# Designing an antibody Fv against a HicA family toxin

The target is a bacterial type II toxin-antitoxin system HicA family toxin.

Target sequence: MPKAVEMWLWLEFLKAQGLVYIRTHASHDIYDRPDNSLLRNITVRPNKDDEVPMTHMKTSLQTLGLQMKDFTEWQKQRGKGNKKKKVVQPEKKATDSE

Starting Fv, numbered sequentially along each chain: VH: QVQLQESGPGLVAPSQSLSITCTVSGFSLTDYQMNWVRQPPGKGLEWLGMIKEGGRTAYNSALKSRLSISKDNSKSQVFLKMNSLHTDDTARYYCARQDDLTMAYWGQGTTLTVSS VL: DIVLTQSPASLSASVGETVTITCRASGNINKNLAWYQQKQGKSPQLLVYSASSLADGVPSRFSGSGSGTQYSLKINSLQPEDFGSYYCQHTLRGPATFGGGTKLEIK

Computed backbone of the complex, before any changes:
């Protein structure tokens, strides 16, 4: 059985793809590239322990121009690299708001 | 029903500025991204830019220095401004609502002629 | 920026014929491609999204296909109402550029 993907892991993947937090709207955190180049923003539920629906993952991967295999390969490589120091880039809060 | 209607000045002299308004109904601008596209006479479609539901914008890189897109959610209006007009900016200008990743709803367009 | 090259730039065909229009991307767009039809004097209308999914109300004689950098729109049994221009657009990222268009004339 494939393991459920929790929001914190999914968010880590999104950040690895270069996405940054923009704002919160309608109980969701909204992510984009810094240059605003996603054709639609990606939403993330605020509870990091929630399960990510498979359909939401597939839709978000399409927005990134990726496939599910890109996530599973990343997750596989993440497991190998997590035994070493992980450099976390500081997230910048978006300056524009609704 | 979803409706979009562009309105603009029709005729503008070179070096002047363009302002076109897209008035929408049947949906809220807080829920949808909006795109601007133009089409010179007898030529193809050119994407100009977009405004996301939260107000962030992105532009065609070749035109970025001259373009500005904004909106007024309460008036259901999206605005396209373009500075330093040339005769090459003569075109029909469209606004379009983005559904998912594509533009499923288009206005009828408004024609801008740039002529001295 | 992703550049889309459409071919042919124009073509003429008879009612009942099958035509194919192609769109080549300068990089892998992973089926993030849309097709639009613009009938003479009208606004563009969405035909195909995600390379092969038909938009609501589009006749089944239209079909989209392709992957990677190569995509096609096929029109089977061409009808008089199919004349006009056809545009591909990538939906990978901004700027979401269009192809140069294909003008389809019905003999």
């Amino acid at each position: 059985m494939p393991k459920a993907v929790e929001m914190w892991l999914w968010l880590e993947f999104l950040k690895a793809q270069g996405l940054v937090y923009i704002r919160t709207h309608a109980s969701h955190d909204i992510y984009d590239r810094p240059d605003n180049s996603l054709l639609r923003n990606i939403t993330v539920r605020p509870n990091k322990d929630d399960e990510v629906p498979m359909t939401h993952m597939k839709t978000s991967l399409q927005t990134l121009g990726l496939q599910m295999k890109d996530f599973t390969e990343w997750q596989k490589q993440r497991g190998k690299g997590n035994k070493k120091k992980k450099v976390v880039q500081p997230e910048k809060k978006a300056t524009d708001s609704e | 029903q979803v409706q979009l209607q562009e309105s603009g000045p029709g005729l503008v002299a070179p070096s002047q500025s363009l302002s076109i308004t897209c008035t929408v109904s049947g949906f809220s601008l807080t829920d949808y991204q909006m795109n601007w596209v133009r089409q010179p006479p007898g030529k193809g479609l050119e994407w100009l830019g977009m405004i996301k539901e939260g107000g962030r914008t992105a532009y065609n890189s070749a035109l970025k220095s001259r373009l500005s897109i904004s909106k007024d959610n309460s008036k259901s209006q999206v605005f396209l401004k373009m500075n330093s007009l040339h005769t090459d900016d003569t075109a029909r200008y469209y606004c379009a609502r983005q559904d998912d990743l594509t533009m499923a709803y288009w206005g009828q367009g408004t024609t801008l002629t740039v002529s001295s | 920026d992703i550049v889309l090259t459409q071919s042919p730039a124009s073509l003429s065909a008879s009612v009942g014929e099958t035509v194919t229009i192609t769109c080549r991307a300068s990089g892998n767009i992973n089926k993030n491609l849309a097709w639009y039809q613009q009938k003479q004097g009208k606004s563009p209308q969405l035909l195909v999204y995600s390379a092969s999914s038909l938009a609501d109300g589009v006749p089944s004689r239209f079909s989209g296909s392709g992957s990677g950098t190569q995509y096609s729109l096929k029109i089977n049994s061409l009808q008089p109402e199919d004349f006009g221009s056809y545009y591909c657009q990538h939906t990978l990222r901004g700027p979401a550029t269009f192809g140069g268009g294909t003008k389809l004339e019905i003999k």

All structures and mutation effects described here come from computation, not from experiment.

## Light-chain N32D and G94Q

What do light-chain N32D and G94Q do to the starting design?

Prediction: Predicted binding is reduced. Light-chain Asn32 only grazes the target, while Gly94 in CDR-L3 forms a backbone hydrogen bond with target Ser37. The mutant has no reliable pose, so the cause is unclear.

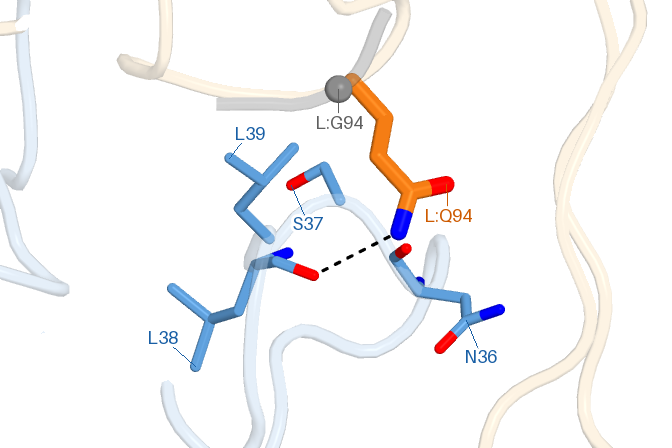
Light-chain G94Q, old residue gray and new orange, with target Asn36 to Leu39 in blue. These views use one predicted model apiece and draw its polar contacts as dashes; the text follows the consensus of the predictions, so the two can differ.

## Heavy-chain K52N, light-chain R93H

What if heavy-chain K52N and light-chain R93H replace two basic residues?

Prediction: Predicted affinity decreases sharply. Lys52 in CDR-H2 forms a salt bridge with target Asp32 and hydrogen bonds with Asn36, Leu38 and Asn41, whereas light-chain Arg93 makes little contact. The mutant cannot be placed confidently, but a short, neutral asparagine probably cannot sustain that network.

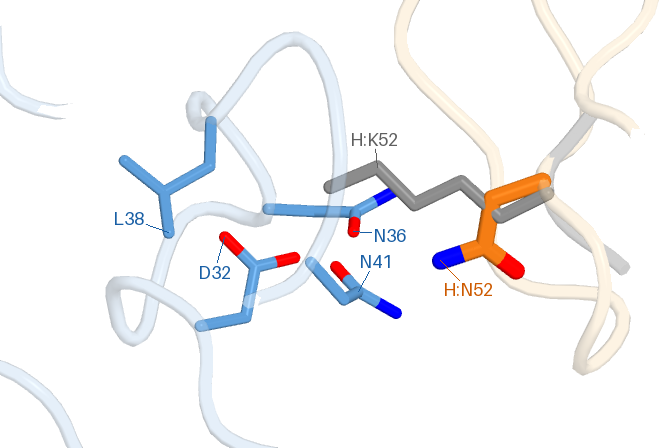
Heavy-chain K52N, overlaid on the earlier pose, with target Asp32, Asn36 and Asn41.

## Heavy-chain K52Q, light-chain N30D

How does heavy-chain K52Q fare with light-chain N30D?

Prediction: The calculation strongly disfavors the pair and gives no dependable pose. Glutamine also lacks the charge to pair with target Asp32. Light-chain N30D may additionally disturb hydrogen bonds to target Gly65 and Gln67.

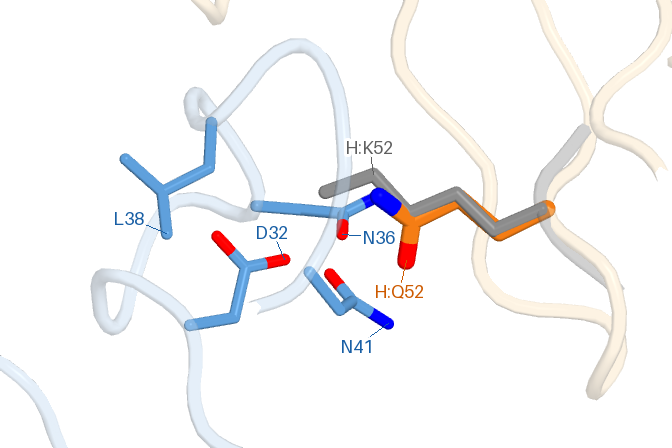
Heavy-chain K52Q, overlaid on the earlier pose, with target Asp32, Asn36 and Asn41.

## Heavy-chain L101N, light-chain G94E

What follows from heavy-chain L101N and light-chain G94E?

Prediction: Predicted binding is greatly reduced. Leu101 in CDR-H3 rests against target Leu39, Arg40 and Gln62. Polar asparagine plausibly covers Leu39 poorly, though the new arrangement is uncertain.

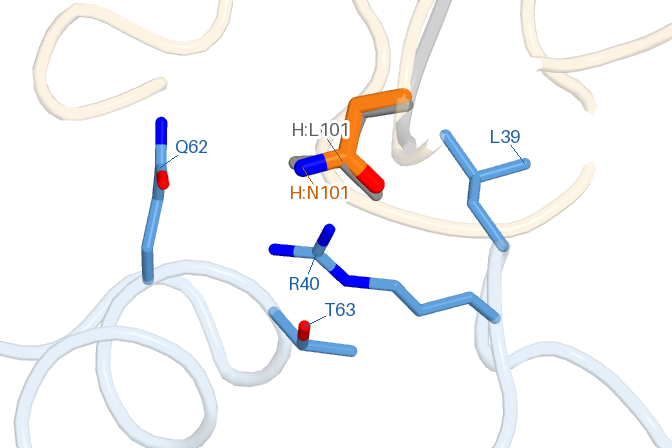
Heavy-chain L101N, overlaid on the earlier pose, with target Leu39, Arg40 and Gln62.

## Light-chain N32I and R93L

What do the hydrophobic mutations N32I and R93L do in the light chain?

Prediction: Predicted affinity decreases steeply. Both original residues only brush the target and no trustworthy pose emerges, so contacts do not explain the loss.

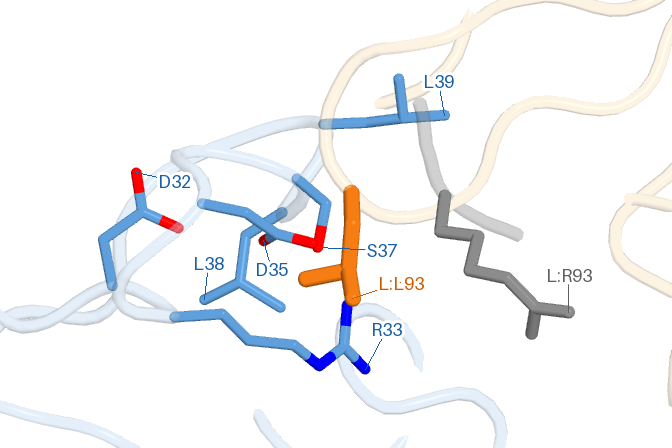
Light-chain R93L, overlaid on the earlier pose, with target Arg33, Ser37 and Leu39.

## Heavy-chain G54H and L101D, light-chain L92Y and A96W

What if heavy-chain G54H and L101D join light-chain L92Y and A96W?

Prediction: The design is strongly disfavored, and its placement is unresolved. Heavy-chain Gly54 makes little contact, but heavy-chain Leu101 and light-chain Ala96 flank target Leu39, and light-chain Leu92 meets target Gly65. Charge or bulk may fit these spots poorly.

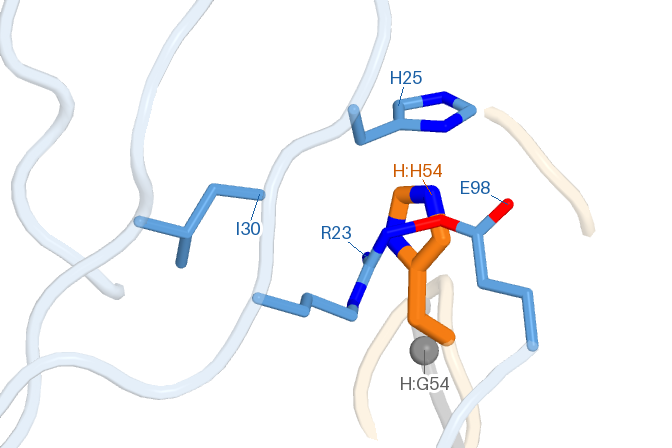
Heavy-chain G54H, overlaid on the earlier pose, with target Arg23 and His25.

## Heavy-chain R56K and Q98D

How do heavy-chain R56K and Q98D fare?

Prediction: Predicted binding is much reduced. Heavy-chain Arg56 pairs with target Asp32 and contacts Ile22, Pro34 and Asn36, while heavy-chain Gln98 hydrogen-bonds to the target Leu39 backbone. Either set of contacts may suffer, but there is no reliable pose to show which.

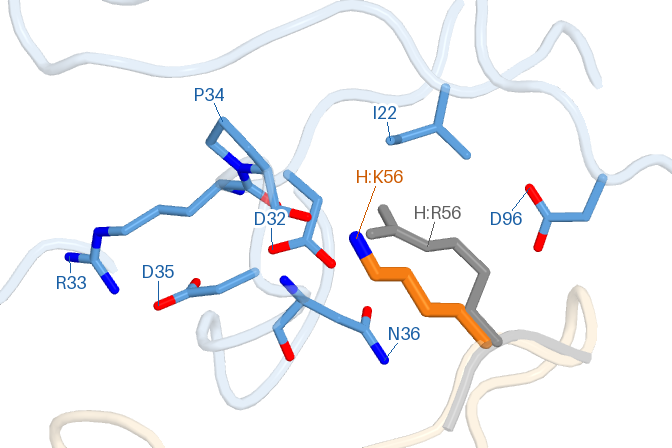
Heavy-chain R56K, overlaid on the earlier pose, with target Ile22, Asp32 and Asn36.

## Heavy-chain Q33P, light-chain N30V

What do heavy-chain Q33P and light-chain N30V do to the still unaltered starting design?

Prediction: Predicted binding is improved, making this the best design so far. Heavy-chain Pro33 gives up a hydrogen bond to the target Leu39 backbone. Val30 in CDR-L1 loses hydrogen bonds to target Gly65 and Gln67 but still lies against both, suggesting that nonpolar contact suffices there. The contacts alone do not explain the gain.

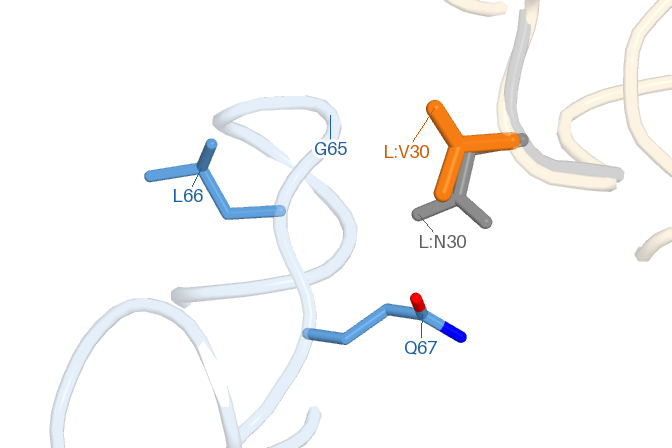
Light-chain N30V with target Gly65, Leu66 and Gln67.

## Heavy-chain P33M and Q98N, light-chain R93Y and G94L

What comes of adding heavy-chain P33M and Q98N with light-chain R93Y and G94L?

Prediction: Predicted affinity increases, and all four mutations are kept. Heavy-chain Met33 packs against target Leu39 and Arg40, though heavy-chain Asn98 loses the bond to Leu39. Light-chain Tyr93 meets target Ser37, and light-chain Leu94 covers Ser37 and Leu39 while retaining the backbone bond. Heavy-chain Glu53 now pairs with target Arg23 and replaces heavy-chain Lys52 in bonding to target Asn41. Better burial of Leu39 plausibly contributes, but no mutation is isolated.

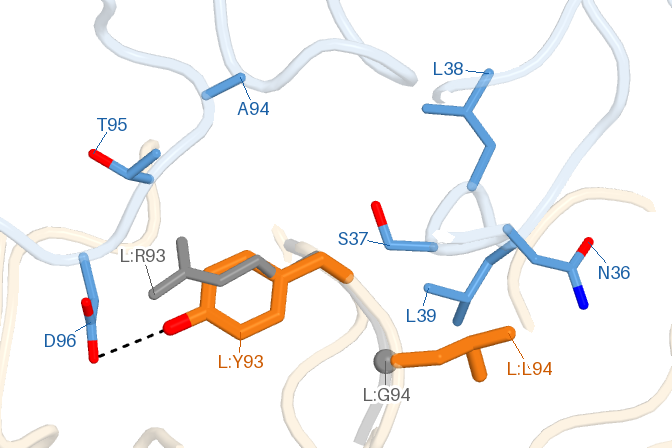
Light-chain R93Y and G94L with target Asn36 to Leu39.

## Heavy-chain N98S, light-chain L94Y

What about heavy-chain N98S with light-chain L94Y?

Prediction: The pair is heavily disfavored and yields no convincing pose. Heavy-chain Asn98 hardly contacts the target, so one possible cause is that tyrosine fits target Ser37 and Leu39 less well than leucine.

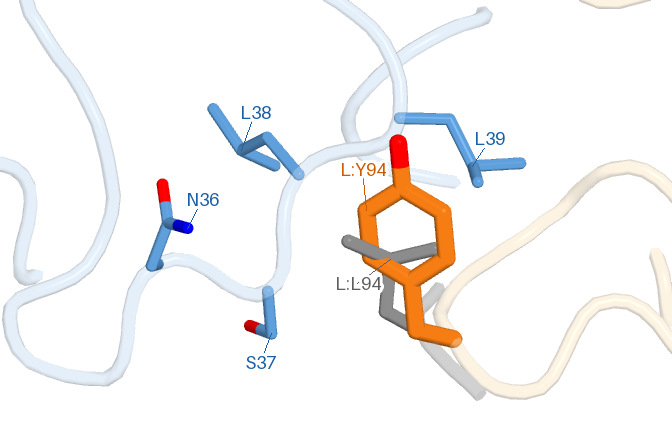
Light-chain L94Y with target Asn36 to Leu39.

## Heavy-chain E53D and D100G

What happens when heavy-chain E53D and D100G shorten one acidic side chain and remove another?

Prediction: The calculation favors this design, which becomes the best design so far. Heavy-chain Asp53 keeps the links to target Arg23 and Asn41, and heavy-chain Asp31 gains a hydrogen bond to target His25. Heavy-chain Gly100 loses the salt bridge to target Arg40, which appears dispensable here.

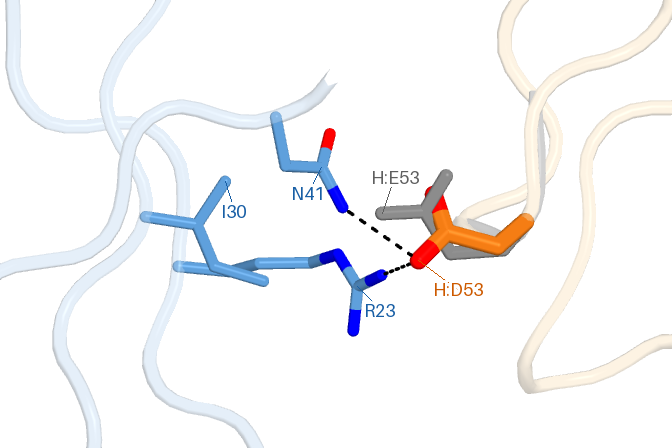
Heavy-chain E53D with target Arg23, Ile30 and Asn41.

## Heavy-chain L101R, light-chain L92Q

What is the effect of heavy-chain L101R and light-chain L92Q?

Prediction: Predicted affinity decreases markedly. Heavy-chain Arg101 gains a hydrogen bond to target Thr63 but brings positive charge near Arg40, probably causing repulsion. Light-chain position 92 stays peripheral, the pose shifts, and light-chain Val30 loses its packing against target Gln67.

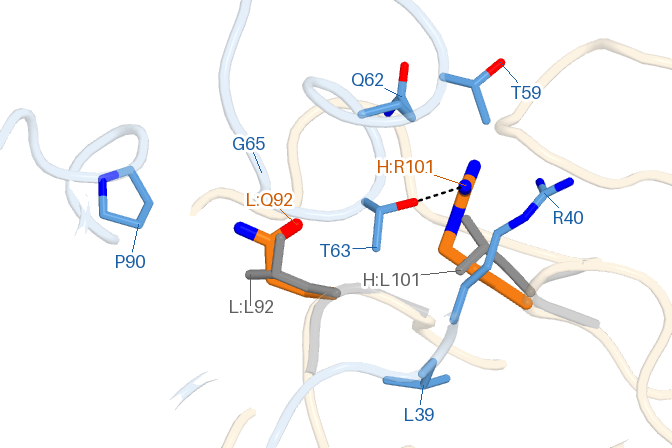
Heavy-chain L101R and light-chain L92Q, old binder overlaid on the new pose, with target Leu39, Arg40 and Thr63.

## Light-chain N32G and S50T

How do light-chain N32G and S50T fare?

Prediction: Predicted binding is greatly reduced. The hydrogen bond to target Gln62 passes from light-chain Asn32 to Thr50 in CDR-L2. CDR-L3 gains packing, but this may not offset the lost bond to target His25 and lost packing at Asn36 and Gln67.

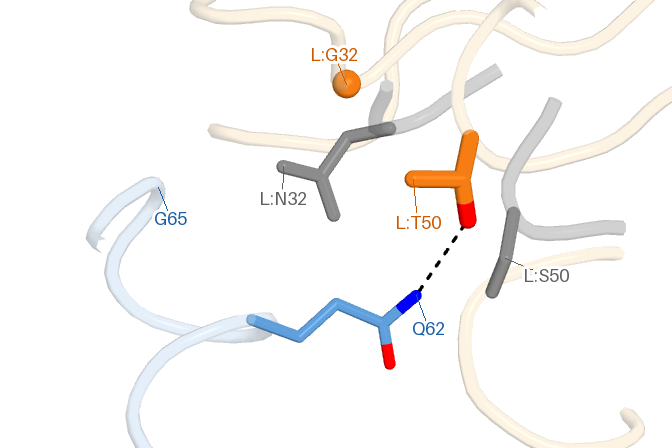
Light-chain S50T and N32G with target Gln62 and Gly65.

## Heavy-chain M33Y, K52R and D53T, light-chain T91L

What if heavy-chain M33Y, K52R and D53T accompany light-chain T91L?

Prediction: The calculation strongly disfavors the set and settles on no clear pose. Heavy-chain Met33 and light-chain Thr91 already touch target Leu39, so larger residues may crowd it. In CDR-H2, threonine cannot form the salt bridge to target Arg23, and arginine may not reproduce lysine's geometry at target Asp32.

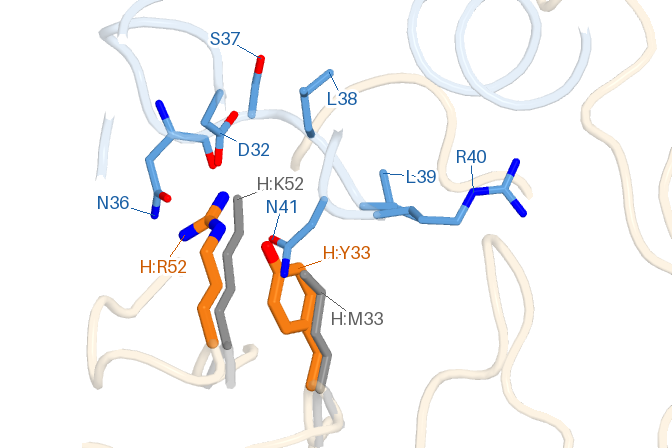
Heavy-chain K52R and M33Y, overlaid on the earlier pose, with target Asp32, Asn36 and Leu39.

## Heavy-chain A58G, light-chain A96L

What do heavy-chain A58G and light-chain A96L change?

Prediction: Predicted affinity decreases sharply. Light-chain Leu96 adds packing against target Leu39, while heavy-chain Gly58 loses a faint contact with target Asn36. Heavy-chain hydrogen bonds to target His25 and Asn41 disappear, which may outweigh the extra packing.

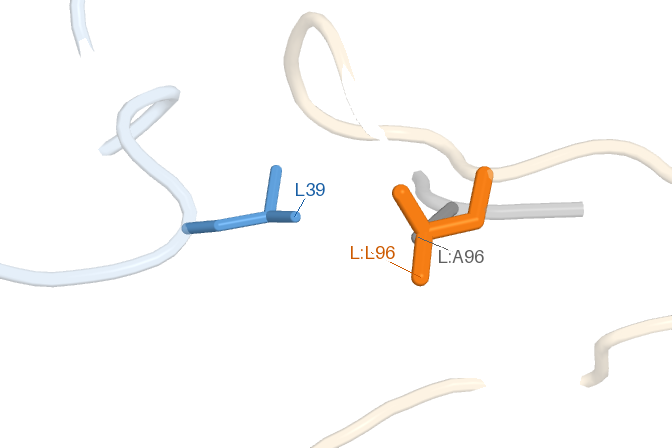
Light-chain A96L with target Leu39.

## Heavy-chain A58S, light-chain N32Q

How does heavy-chain A58S fare with light-chain N32Q?

Prediction: Predicted binding is essentially unchanged, and neither mutation is kept. Heavy-chain Ser58, like alanine, only skims target Asn36. Light-chain Gln32 still bonds to target Gln62, now through that residue's backbone, while light-chain Val30 loses its packing against target Gly65 and Gln67.

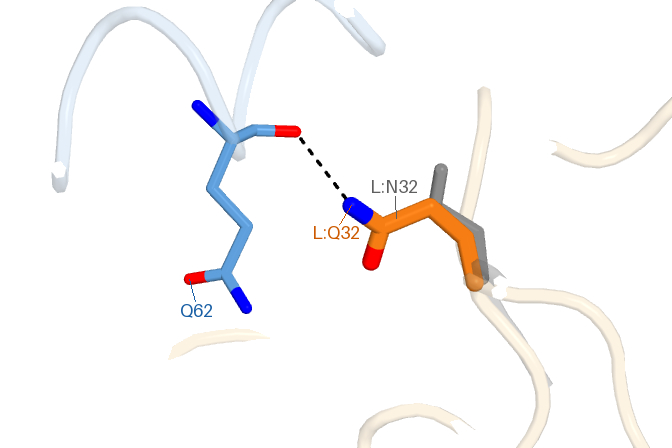
Light-chain N32Q, old binder overlaid on the new pose, with target Gln62.

## Heavy-chain D31E, R56H and N98G, light-chain L92V

What results from heavy-chain D31E, R56H and N98G with light-chain L92V?

Prediction: The design is strongly disfavored. Heavy-chain Glu31 adds packing against target Arg23 and His25, and heavy-chain His56 trades target Ile22 for Ser37. The other two positions contribute little contact. As the pose shifts, heavy-chain positions 52, 56 and 57 each lose a hydrogen bond to target Asn36, a plausible cause.

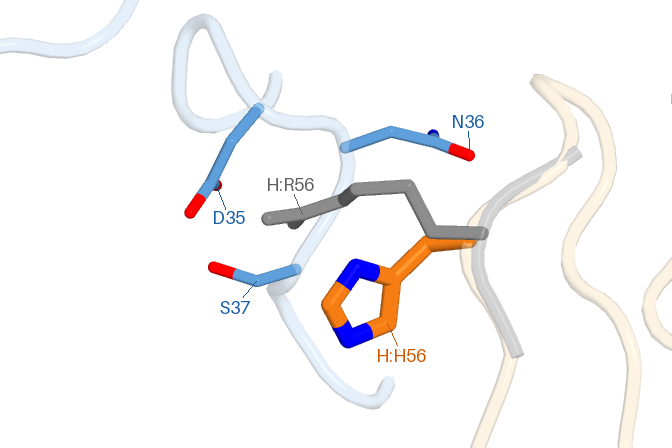
Heavy-chain R56H, old binder overlaid on the new pose, with target Asp35, Asn36 and Ser37.

## Light-chain V30N and L94Q

What happens when light-chain V30N and L94Q introduce amides?

Prediction: Predicted binding is much reduced. Light-chain Asn30 swaps packing against target Gly65 and Gln67 for a hydrogen bond to the Gly65 backbone. Light-chain Gln94 keeps leucine's contacts and adds bonds to the target backbone at Asn36 and Leu38. These bonds may not repay the cost of stripping water from the amides.

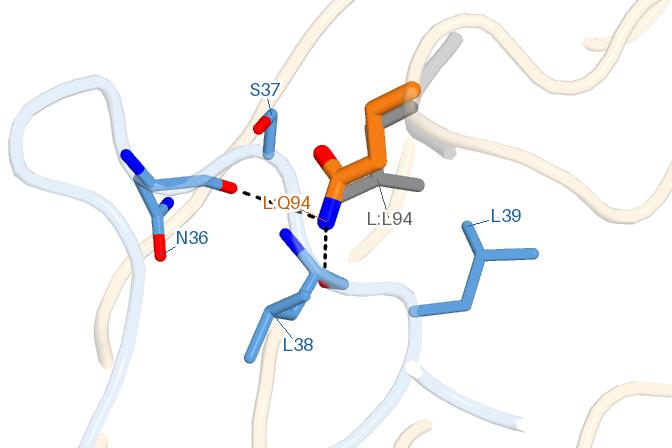
Light-chain L94Q with target Asn36 to Leu39.

## The final design

Which design is best overall?

Prediction: It carries heavy-chain Q33M, E53D, Q98N and D100G with light-chain N30V, R93Y and G94L. Its predicted binding is greatly improved over the start, and its interface is modelled with confidence.

Final sequence: VH: QVQLQESGPGLVAPSQSLSITCTVSGFSLTDYMMNWVRQPPGKGLEWLGMIKDGGRTAYNSALKSRLSISKDNSKSQVFLKMNSLHTDDTARYYCARNDGLTMAYWGQGTTLTVSS VL: DIVLTQSPASLSASVGETVTITCRASGNIVKNLAWYQQKQGKSPQLLVYSASSLADGVPSRFSGSGSGTQYSLKINSLQPEDFGSYYCQHTLYLPATFGGGTKLEIK

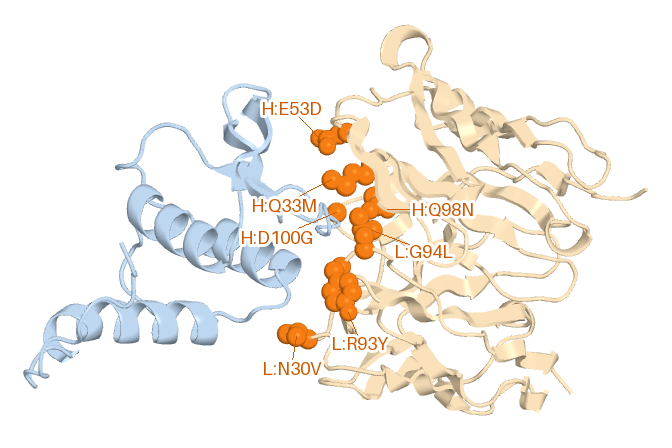
The final complex, target pale blue and binder pale orange, with side chains that differ from the start as orange spheres.

## What does this target want from a binder?

The predictions favor moderately sized, largely nonpolar side chains around target Leu39: heavy-chain Met33 and Leu101, and light-chain Thr91 and Leu94, the last also bonding backbone to backbone with target Ser37. In CDR-L1, they favor Val30 against target Gly65 and Gln67, and an amide at light-chain position 32 for target Gln62.

They also favor a polar network from the heavy chain. Its Lys52 pairs with target Asp32, its Asp53 with target Arg23 and Asn41, and its Asp31 with target His25, while its Lys52, Arg56 and Thr57 hold target Asn36.

Because mutations always come in groups, what to avoid is inferred. Disfavored designs include those that replace heavy-chain Lys52 or Arg56, make heavy-chain position 101 polar or charged, enlarge light-chain Ala96, or put a polar or aromatic residue at light-chain position 94. Extra hydrogen bonds or packing do not by themselves ensure higher predicted affinity.